Researcher: The binder covers a mostly helical surface of the eukaryotic Protein C10, where a hydrophobic patch is bordered by lysines and a few acidic and polar side chains.

The target sequence is MEPKTLTVDEARSAIREVVAAFNEPANLEKMNKARAEAGDDLAKMMQIVVPVALQIQTEVIKKYGFEPDNKGVMAFTMAIKAHSPNDEEISRLEAELKKKFLPQKKN

The starting minibinder, 75 residues long, is SKKERFLAEIERVLEEQQAAGVSKKVIDKAREAVRKIEDRVDYDSEQERKHQMTFILMYLDDEIDKDEEERRRRQ

Backbone model:
Amino acid sequence: MEPKTLTVDEARSAIREVVAAFNEPANLEKMNKARAEAGDDLAKMMQIVVPVALQIQTEVIKKYGFEPDNKGVMAFTMAIKAHSPNDEEISRLEAELKKKFLPQKKN
Amino acid sequence: SKKERFLAEIERVLEEQQAAGVSKKVIDKAREAVRKIEDRVDYDSEQERKHQMTFILMYLDDEIDKDEEERRRRQ
């Protein structure tokens, strides 16, 4: 099966929309609560935070033709990363997006 | 068992990444993350298996980025 691709304009539009969705007040609150409950425990991150982040991202990426599930999220990530070497905004936003799924340590 | 089959699938993905050029150091960090999670997953739940795979892949990608940044600083 051939991987789905995006033009640079589609990629820029899509990644901006995904990040904006995470910054919506209701979604930010859901993520903050999930992260507070998980702390830095990897299993709790997987069980509590990842489902919230998937829910937020899948609502957006389906508009761009990606399946609204984990396969679609990974396909979206690959489609975006194809542009990261040549677009600073896409690169920055992609790095920000993947960290939504991961523990954050301030040391 | 479902657990053994799924963990073998994760390991296969990690081995493919190492064969594609990802350093063993980075792959071993992902293996450590798998070990910390594997006994806390409900392997009868397709959704929890998918969440585990998604998490591990995102974790691996972040560790790859960190490793590349570290190597650039050394040059």
């Amino acid at each position: 099966m051939e991987p789905k691709t995006l033009t640079v304009d589609e990629a820029r539009s899509a990644i901006r929309e995904v990040v904006a969705a995470f910054n919506e007040p209701a979604n930010l609150e859901k993520m903050n609560k999930a992260r507070a409950e998980a702390g830095d425990d990897l299993a709790k991150m997987m069980q509590i935070v990842v489902p919230v982040a998937l829910q937020i991202q899948t609502e957006v990426i389906k508009k761009y033709g990606f399946e609204p599930d984990n396969k679609g999220v990974m396909a979206f990530t690959m489609a975006i990363k194809a542009h990261s070497p040549n677009d600073e905004e896409i690169s920055r936003l992609e790095a920000e997006l993947k960290k939504k799924f991961l523990p954050q340590k301030k040391n | 068992s479902k657990k053994e089959r799924f963990l073998a699938e994760i390991e296969r993905v990690l081995e493919e990444q190492q064969a594609a050029g990802v350093s063993k150091k980075v792959i071993d960090k992902a293996r450590e993350a798998v070990r910390k999670i594997e006994d806390r997953v409900d392997y009868d739940s397709e959704q929890e298996r998918k969440h585990q795979m998604t998490f591990i892949l995102m974790y691996l990608d972040d560790e790859i980025d960190k490793d590349e940044e570290e190597r650039r600083r050394r040059q």

How do they fit together?

Modeller: All structures and outcomes here are computed, so experiments might show something different. The binder's third helix supplies most of the interface. Its Phe55 lies against the target's Leu42, Met46, Val50, Leu102 and Pro103, while its Asp61, Asp62 and Asp65 form salt bridges with target lysines. From the second helix, Arg40 pairs with the target's Asp41. Each design is compared with its parent, the best one so far, and every swap is in the binder.

Researcher: Is Q52K likely to hurt the interaction with the target?

Modeller: Yes, it is predicted to hurt badly. Lysine rests on target Met46, as Gln52 does from the third helix. Elsewhere, binder Arg40 loses a backbone hydrogen bond with target Gln47, and binder His51 shifts from target Met46 to Leu54. A long, charged side chain may fit poorly beside this methionine.

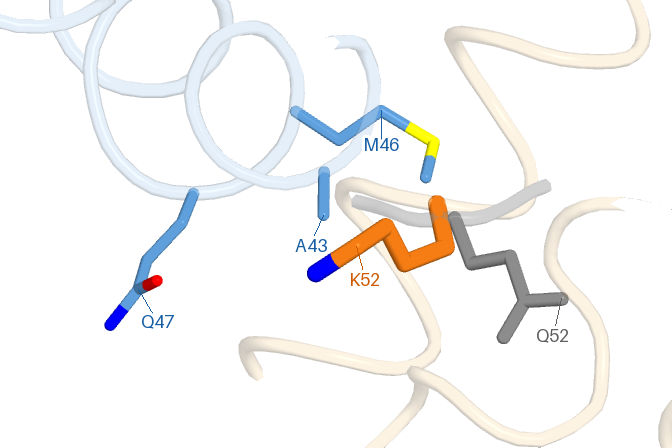
Q52K near target Ala43, Met46 and Gln47, with the old side chain gray, the new one orange and target residues blue. In every panel, a dashed line is a polar contact in that particular model; only those that persist from model to model count as bonds in the text.

Researcher: Does V41Y strengthen the binder's hold?

Modeller: No, predicted binding gets much weaker. Val41, in a binder loop, touches target Met46. Tyrosine keeps that contact and adds hydrogen bonds to the target backbone at Ala43 and Gln47, while binder His51 leaves Met46. These contacts don't explain so large a drop.

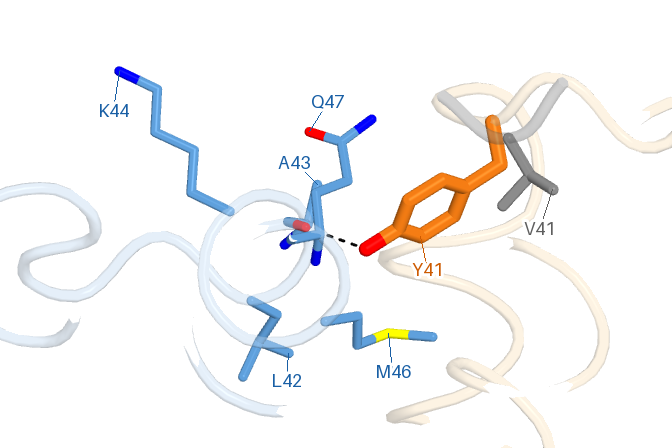
V41Y beside target Ala43, Met46 and Gln47.

Researcher: Is the binder worse than the parent after F55L and M58L together?

Modeller: Yes, far worse in the prediction. In the parent's third helix, Phe55 covers the hydrophobic patch and Met58 meets target Phe101. The design with both leucines can't be placed reliably on the target, so its contacts are unknown, and this pair alone doesn't separate the swaps.

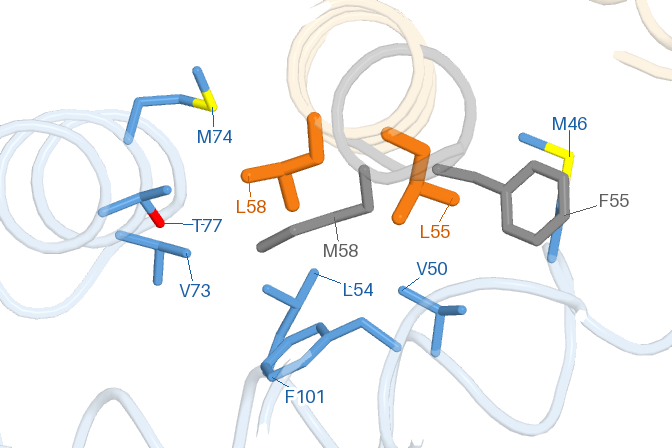
F55L and M58L with target Met46, Val50, Met74 and Phe101.

Researcher: Is the T54S design a stronger or weaker binder than the parent?

Modeller: Much weaker, as modelled. Thr54, on the third helix, leans on target Phe101, whereas serine only grazes target Asn70. Binder Phe55 also loses target Leu102. Serine lacks threonine's methyl group, which may help seat this stretch of helix.

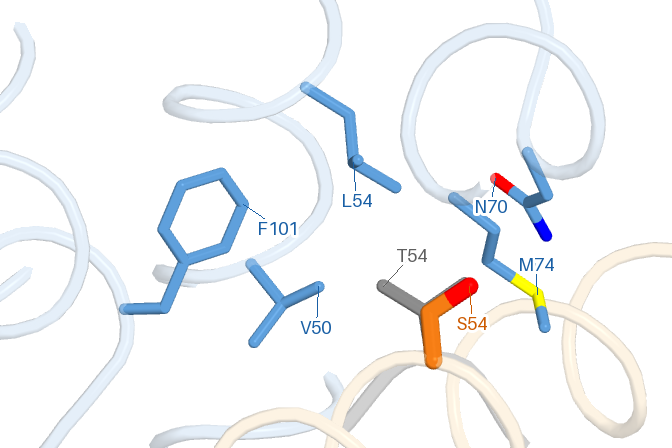
T54S near target Asn70, Met74 and Phe101.

Researcher: Is F55L on its own likely to harm the interaction?

Modeller: Yes, severe harm is predicted, even with binder Met58 intact. No dependable binding geometry emerges. Leucine is hydrophobic too, but it probably can't span the patch from target Leu42 to Pro103 as the broad aromatic ring does.

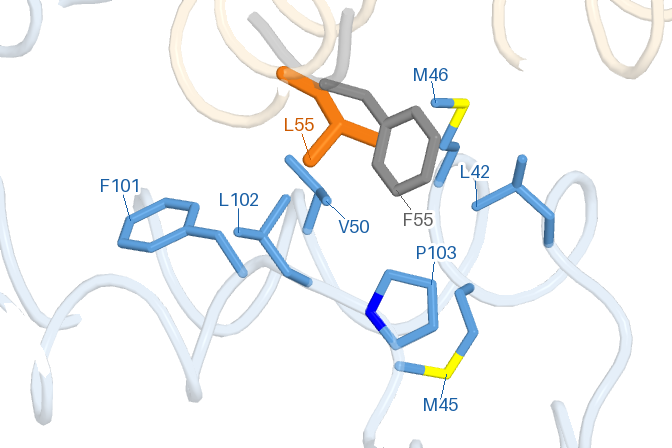
F55L among target Leu42, Met46, Val50, Leu102 and Pro103.

Researcher: Does D62Y tighten the hold on the target?

Modeller: No, the computed hold is far weaker. Asp62, on the third helix, lies against target Lys98 and Leu102 and forms a salt bridge with Lys99. Tyrosine removes the charge and adds bulk. Either could matter, but this design's placement is too uncertain to tell.

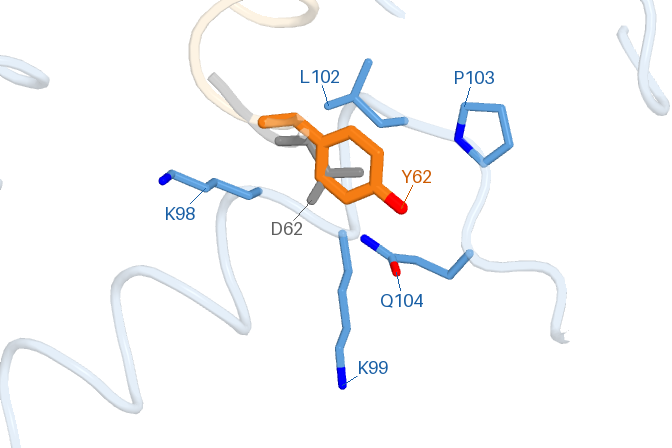
D62Y beside target Lys98, Lys99 and Leu102.

Researcher: With H51I and D62H, is it a worse binder than the parent?

Modeller: Yes, it is expected to bind far worse. On the third helix, isoleucine keeps His51's contacts with target Met46, Val50 and Pro51. His62 retains target Leu102 but gives up Lys98 and the Lys99 salt bridge, and binder Lys36, Thr54 and Phe55 lose some packing. Together with D62Y, this suggests the acid matters, though H51I may share the blame.

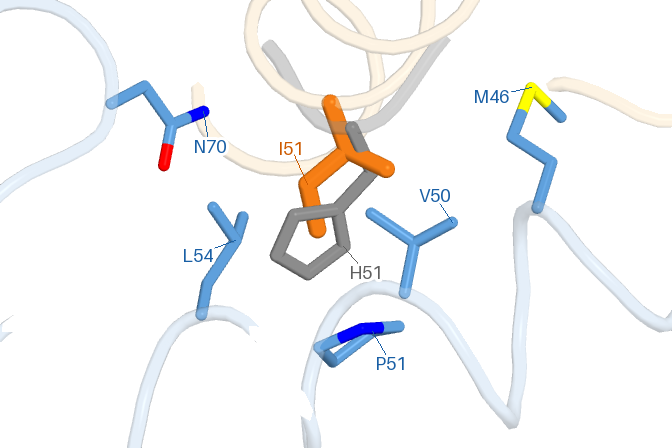
H51I near target Met46, Val50 and Pro51.

Researcher: Does D61A give a stronger or weaker binder than the parent?

Modeller: Weaker, by prediction. Asp61, on the third helix, forms salt bridges with target Lys81 and Lys98, although it sits near the like-charged Glu94. Alanine only touches Lys98. It removes the possible repulsion, but may offer too little packing to make up for the lost bridges.

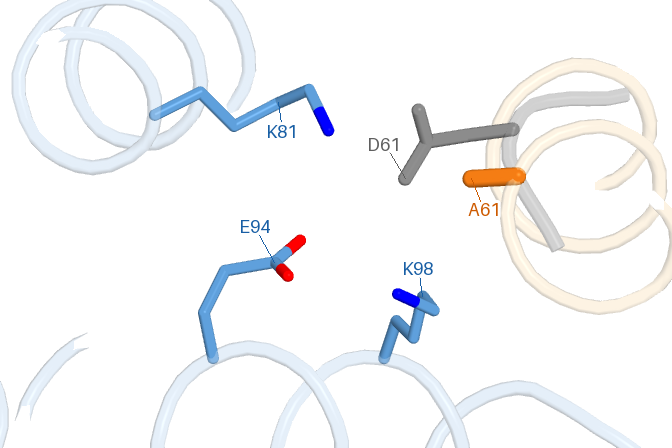
D61A with target Lys81, Glu94 and Lys98.

Researcher: Are E48V and Y59W together likely to hurt binding?

Modeller: Yes, the predicted loss is large. In the parent's third helix, Glu48 only brushes target Met46, and Tyr59 rests on target Leu102. The new design has no trustworthy position on the target, so contacts can't say which swap is responsible.

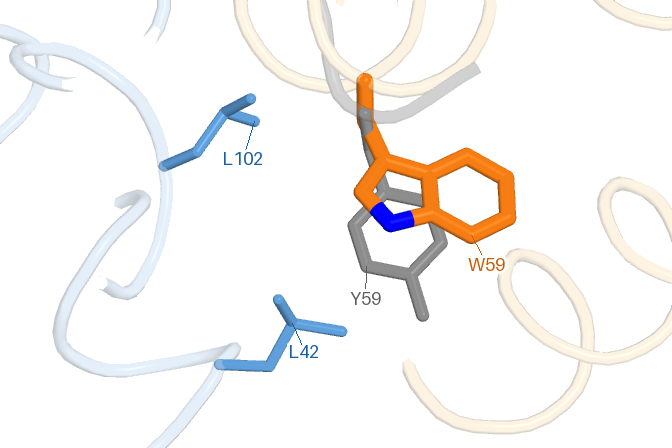
Y59W beside target Leu42 and Leu102.

Researcher: Does Y59R strengthen binding?

Modeller: No, modelled binding weakens sharply. Arginine still reaches target Leu102, as tyrosine does, but binder Phe55 loses that leucine and binder Ile37 loses target Met46. A flexible, charged chain may support the neighbouring packing less well than tyrosine.

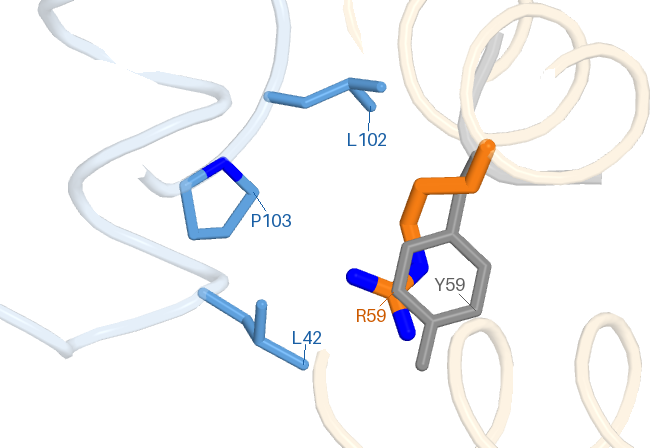
Y59R near target Leu42, Leu102 and Pro103.

Researcher: Is the binder worse than the parent after D61R?

Modeller: Yes, it is predicted to bind much worse. The aspartate that pairs with target Lys81 and Lys98 becomes a positive residue. Repulsion from those lysines is plausible, but there is no reliable bound arrangement to confirm it.

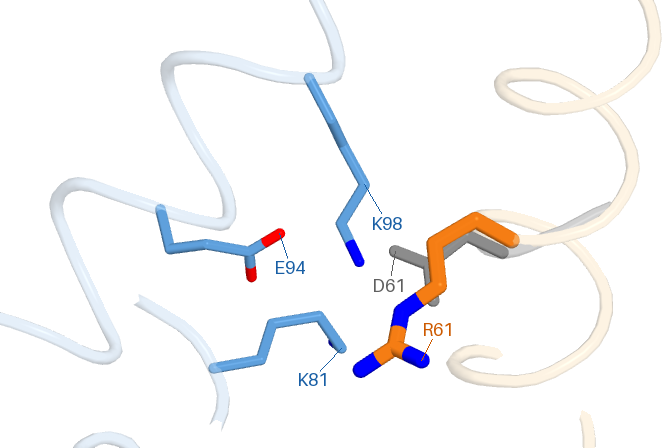
D61R laid onto the parent's pose, with target Lys81, Glu94 and Lys98.

Researcher: Is the E48R design stronger or weaker than the parent?

Modeller: Far weaker, in the computed result. Glu48 hardly meets target Met46, and arginine finds no lasting partner. Elsewhere, binder Lys36 loses target Leu42, binder Thr54 loses target Phe101, and binder His51 moves from target Met46 to Leu54. The effect may be indirect, since the local contacts don't account for it.

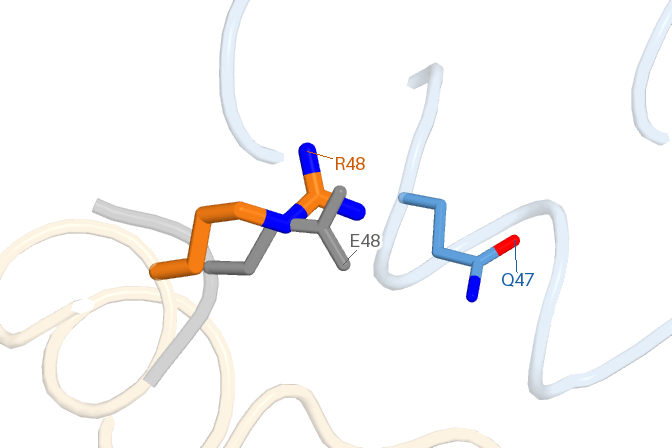
E48R beside target Gln47.

Researcher: Is Q52A likely to hurt the interaction?

Modeller: No, it is predicted to help, and this design becomes the parent. Alanine keeps glutamine's contact with target Met46. It is small, nonpolar and favors helices, which may suit this spot better than glutamine or lysine. Binder Ile37 and His51 both lose Met46 here, so those losses alone are unlikely to explain the earlier setbacks.

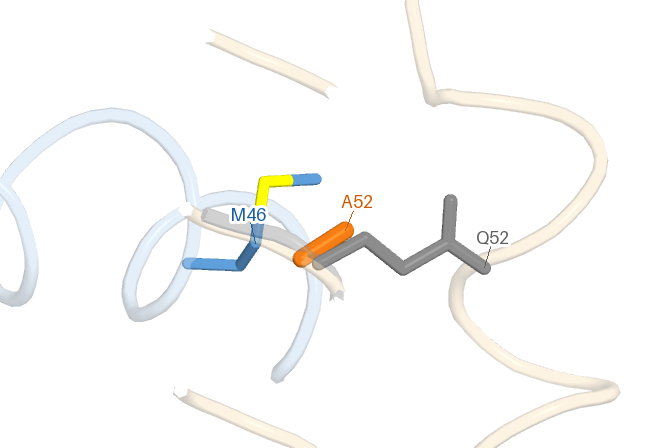
Q52A beside target Met46.

Researcher: With Ala52 in place, do H51N and D61L strengthen the hold?

Modeller: Yes, predicted binding strengthens, and both swaps join the parent. His51 touches target Pro51 and Leu54, whereas Asn51 meets target Val50 and hydrogen bonds to Asn70. Leu61 gives up the salt bridges but still lies against target Lys81 and Lys98, with no negative charge near Glu94. Unlike alanine, it may be large enough to use the lysines' hydrocarbon stems. The binder's own Gln47 also gains a hydrogen bond to target Asn70, while its Glu48 and Met58 gain packing with target Met46 and Lys98, respectively. Neither swap appears alone, so the credit belongs to the pair.

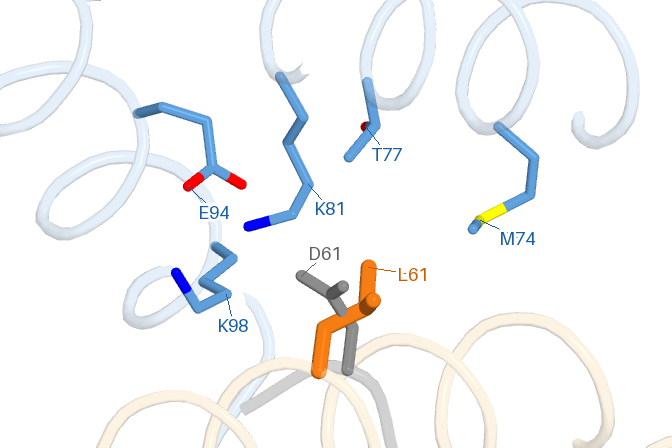
D61L among target Thr77, Lys81, Glu94 and Lys98.

Researcher: Is the binder worse than this new parent after F55D?

Modeller: Yes, it is expected to be far worse. The parent's Phe55 now reaches target Met45 as well as the rest of its patch. With aspartate, no convincing complex emerges. Losing the ring and putting a charge against that nonpolar surface are probably both costly.

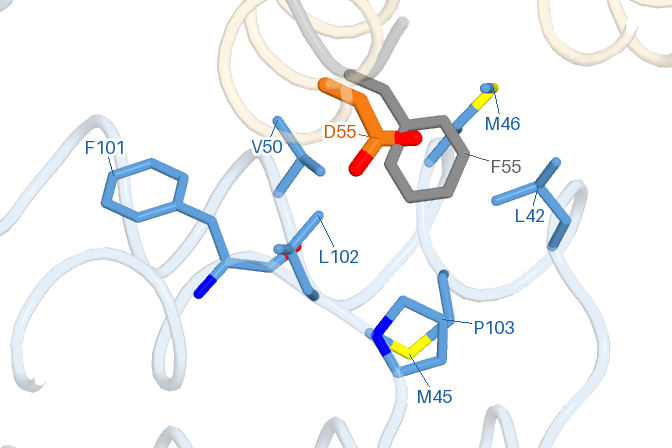
F55D among target Leu42, Met45, Met46, Val50 and Leu102.

Researcher: Is the design with R40L and T54V stronger or weaker than the parent?

Modeller: Much weaker, according to the prediction. Leu40 keeps target Ala43 but loses arginine's salt bridge to Asp41 and its backbone hydrogen bond with target Gln47. Val54 keeps target Phe101 and packs against the target's Leu54, Asn70 and Met74, but can't make threonine's hydrogen bond to Asn70. The added packing apparently doesn't repay the lost polar contacts, though either swap could dominate.

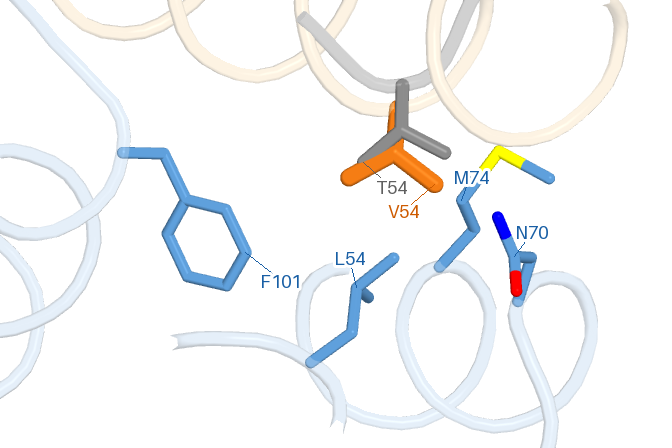
T54V with target Leu54, Asn70, Met74 and Phe101.

Researcher: Is R40L combined with A52R likely to hurt the interaction?

Modeller: Yes, it is predicted to hurt greatly. Leu40 again loses arginine's polar contacts. Arg52 touches target Met46, as alanine does, but binder Glu48 lets go of target Met46 and Gln47. R40L is common to two unfavorable pairs, yet A52R resembles Q52K, so neither can be singled out.

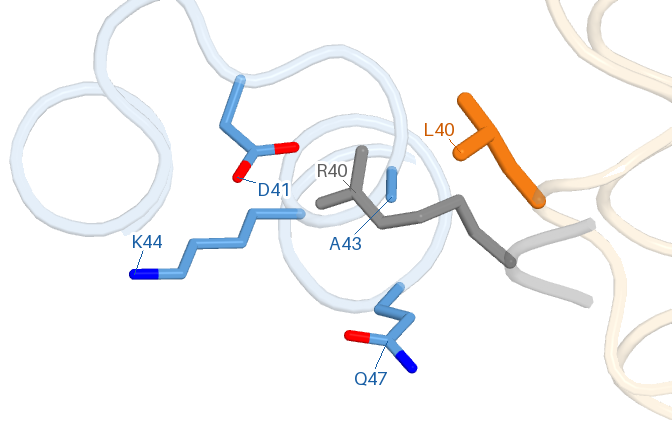
R40L near target Asp41, Ala43 and Gln47.

Researcher: Which design is best overall?

Modeller: The one carrying H51N, Q52A and D61L. It is predicted to bind far better than the start, and its interface is modelled with confidence.

Its sequence is SKKERFLAEIERVLEEQQAAGVSKKVIDKAREAVRKIEDRVDYDSEQERKNAMTFILMYLLDEIDKDEEERRRRQ

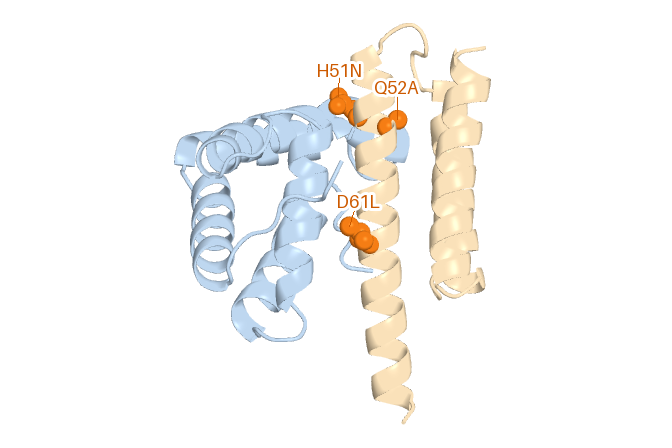
The whole final complex, with the target pale blue, the binder pale orange and the side chains changed by H51N, Q52A and D61L as orange spheres.

Researcher: What does this target want from a binder?

Modeller: The predictions favor a helix with a hydrophobic center and polar anchors around it. On the binder, that means aromatic Phe55 over the target's nonpolar patch, supported by Thr54, Met58 and Tyr59, with a small residue at 52 against target Met46. They favor Asn51, hydrogen bonding to target Asn70, in combination with Leu61 along the target's lysines. The best design also keeps binder Asp62 and Asp65 facing lysines and Arg40 facing target Asp41, although Asp65 is never varied and Arg40 never alone.

They disfavor replacing the ring at binder position 55 with leucine or aspartate, trimming Thr54 to serine or Asp61 to alanine, putting tyrosine at 41 or 62, and adding positive charge at 48, 52, 59 or 61.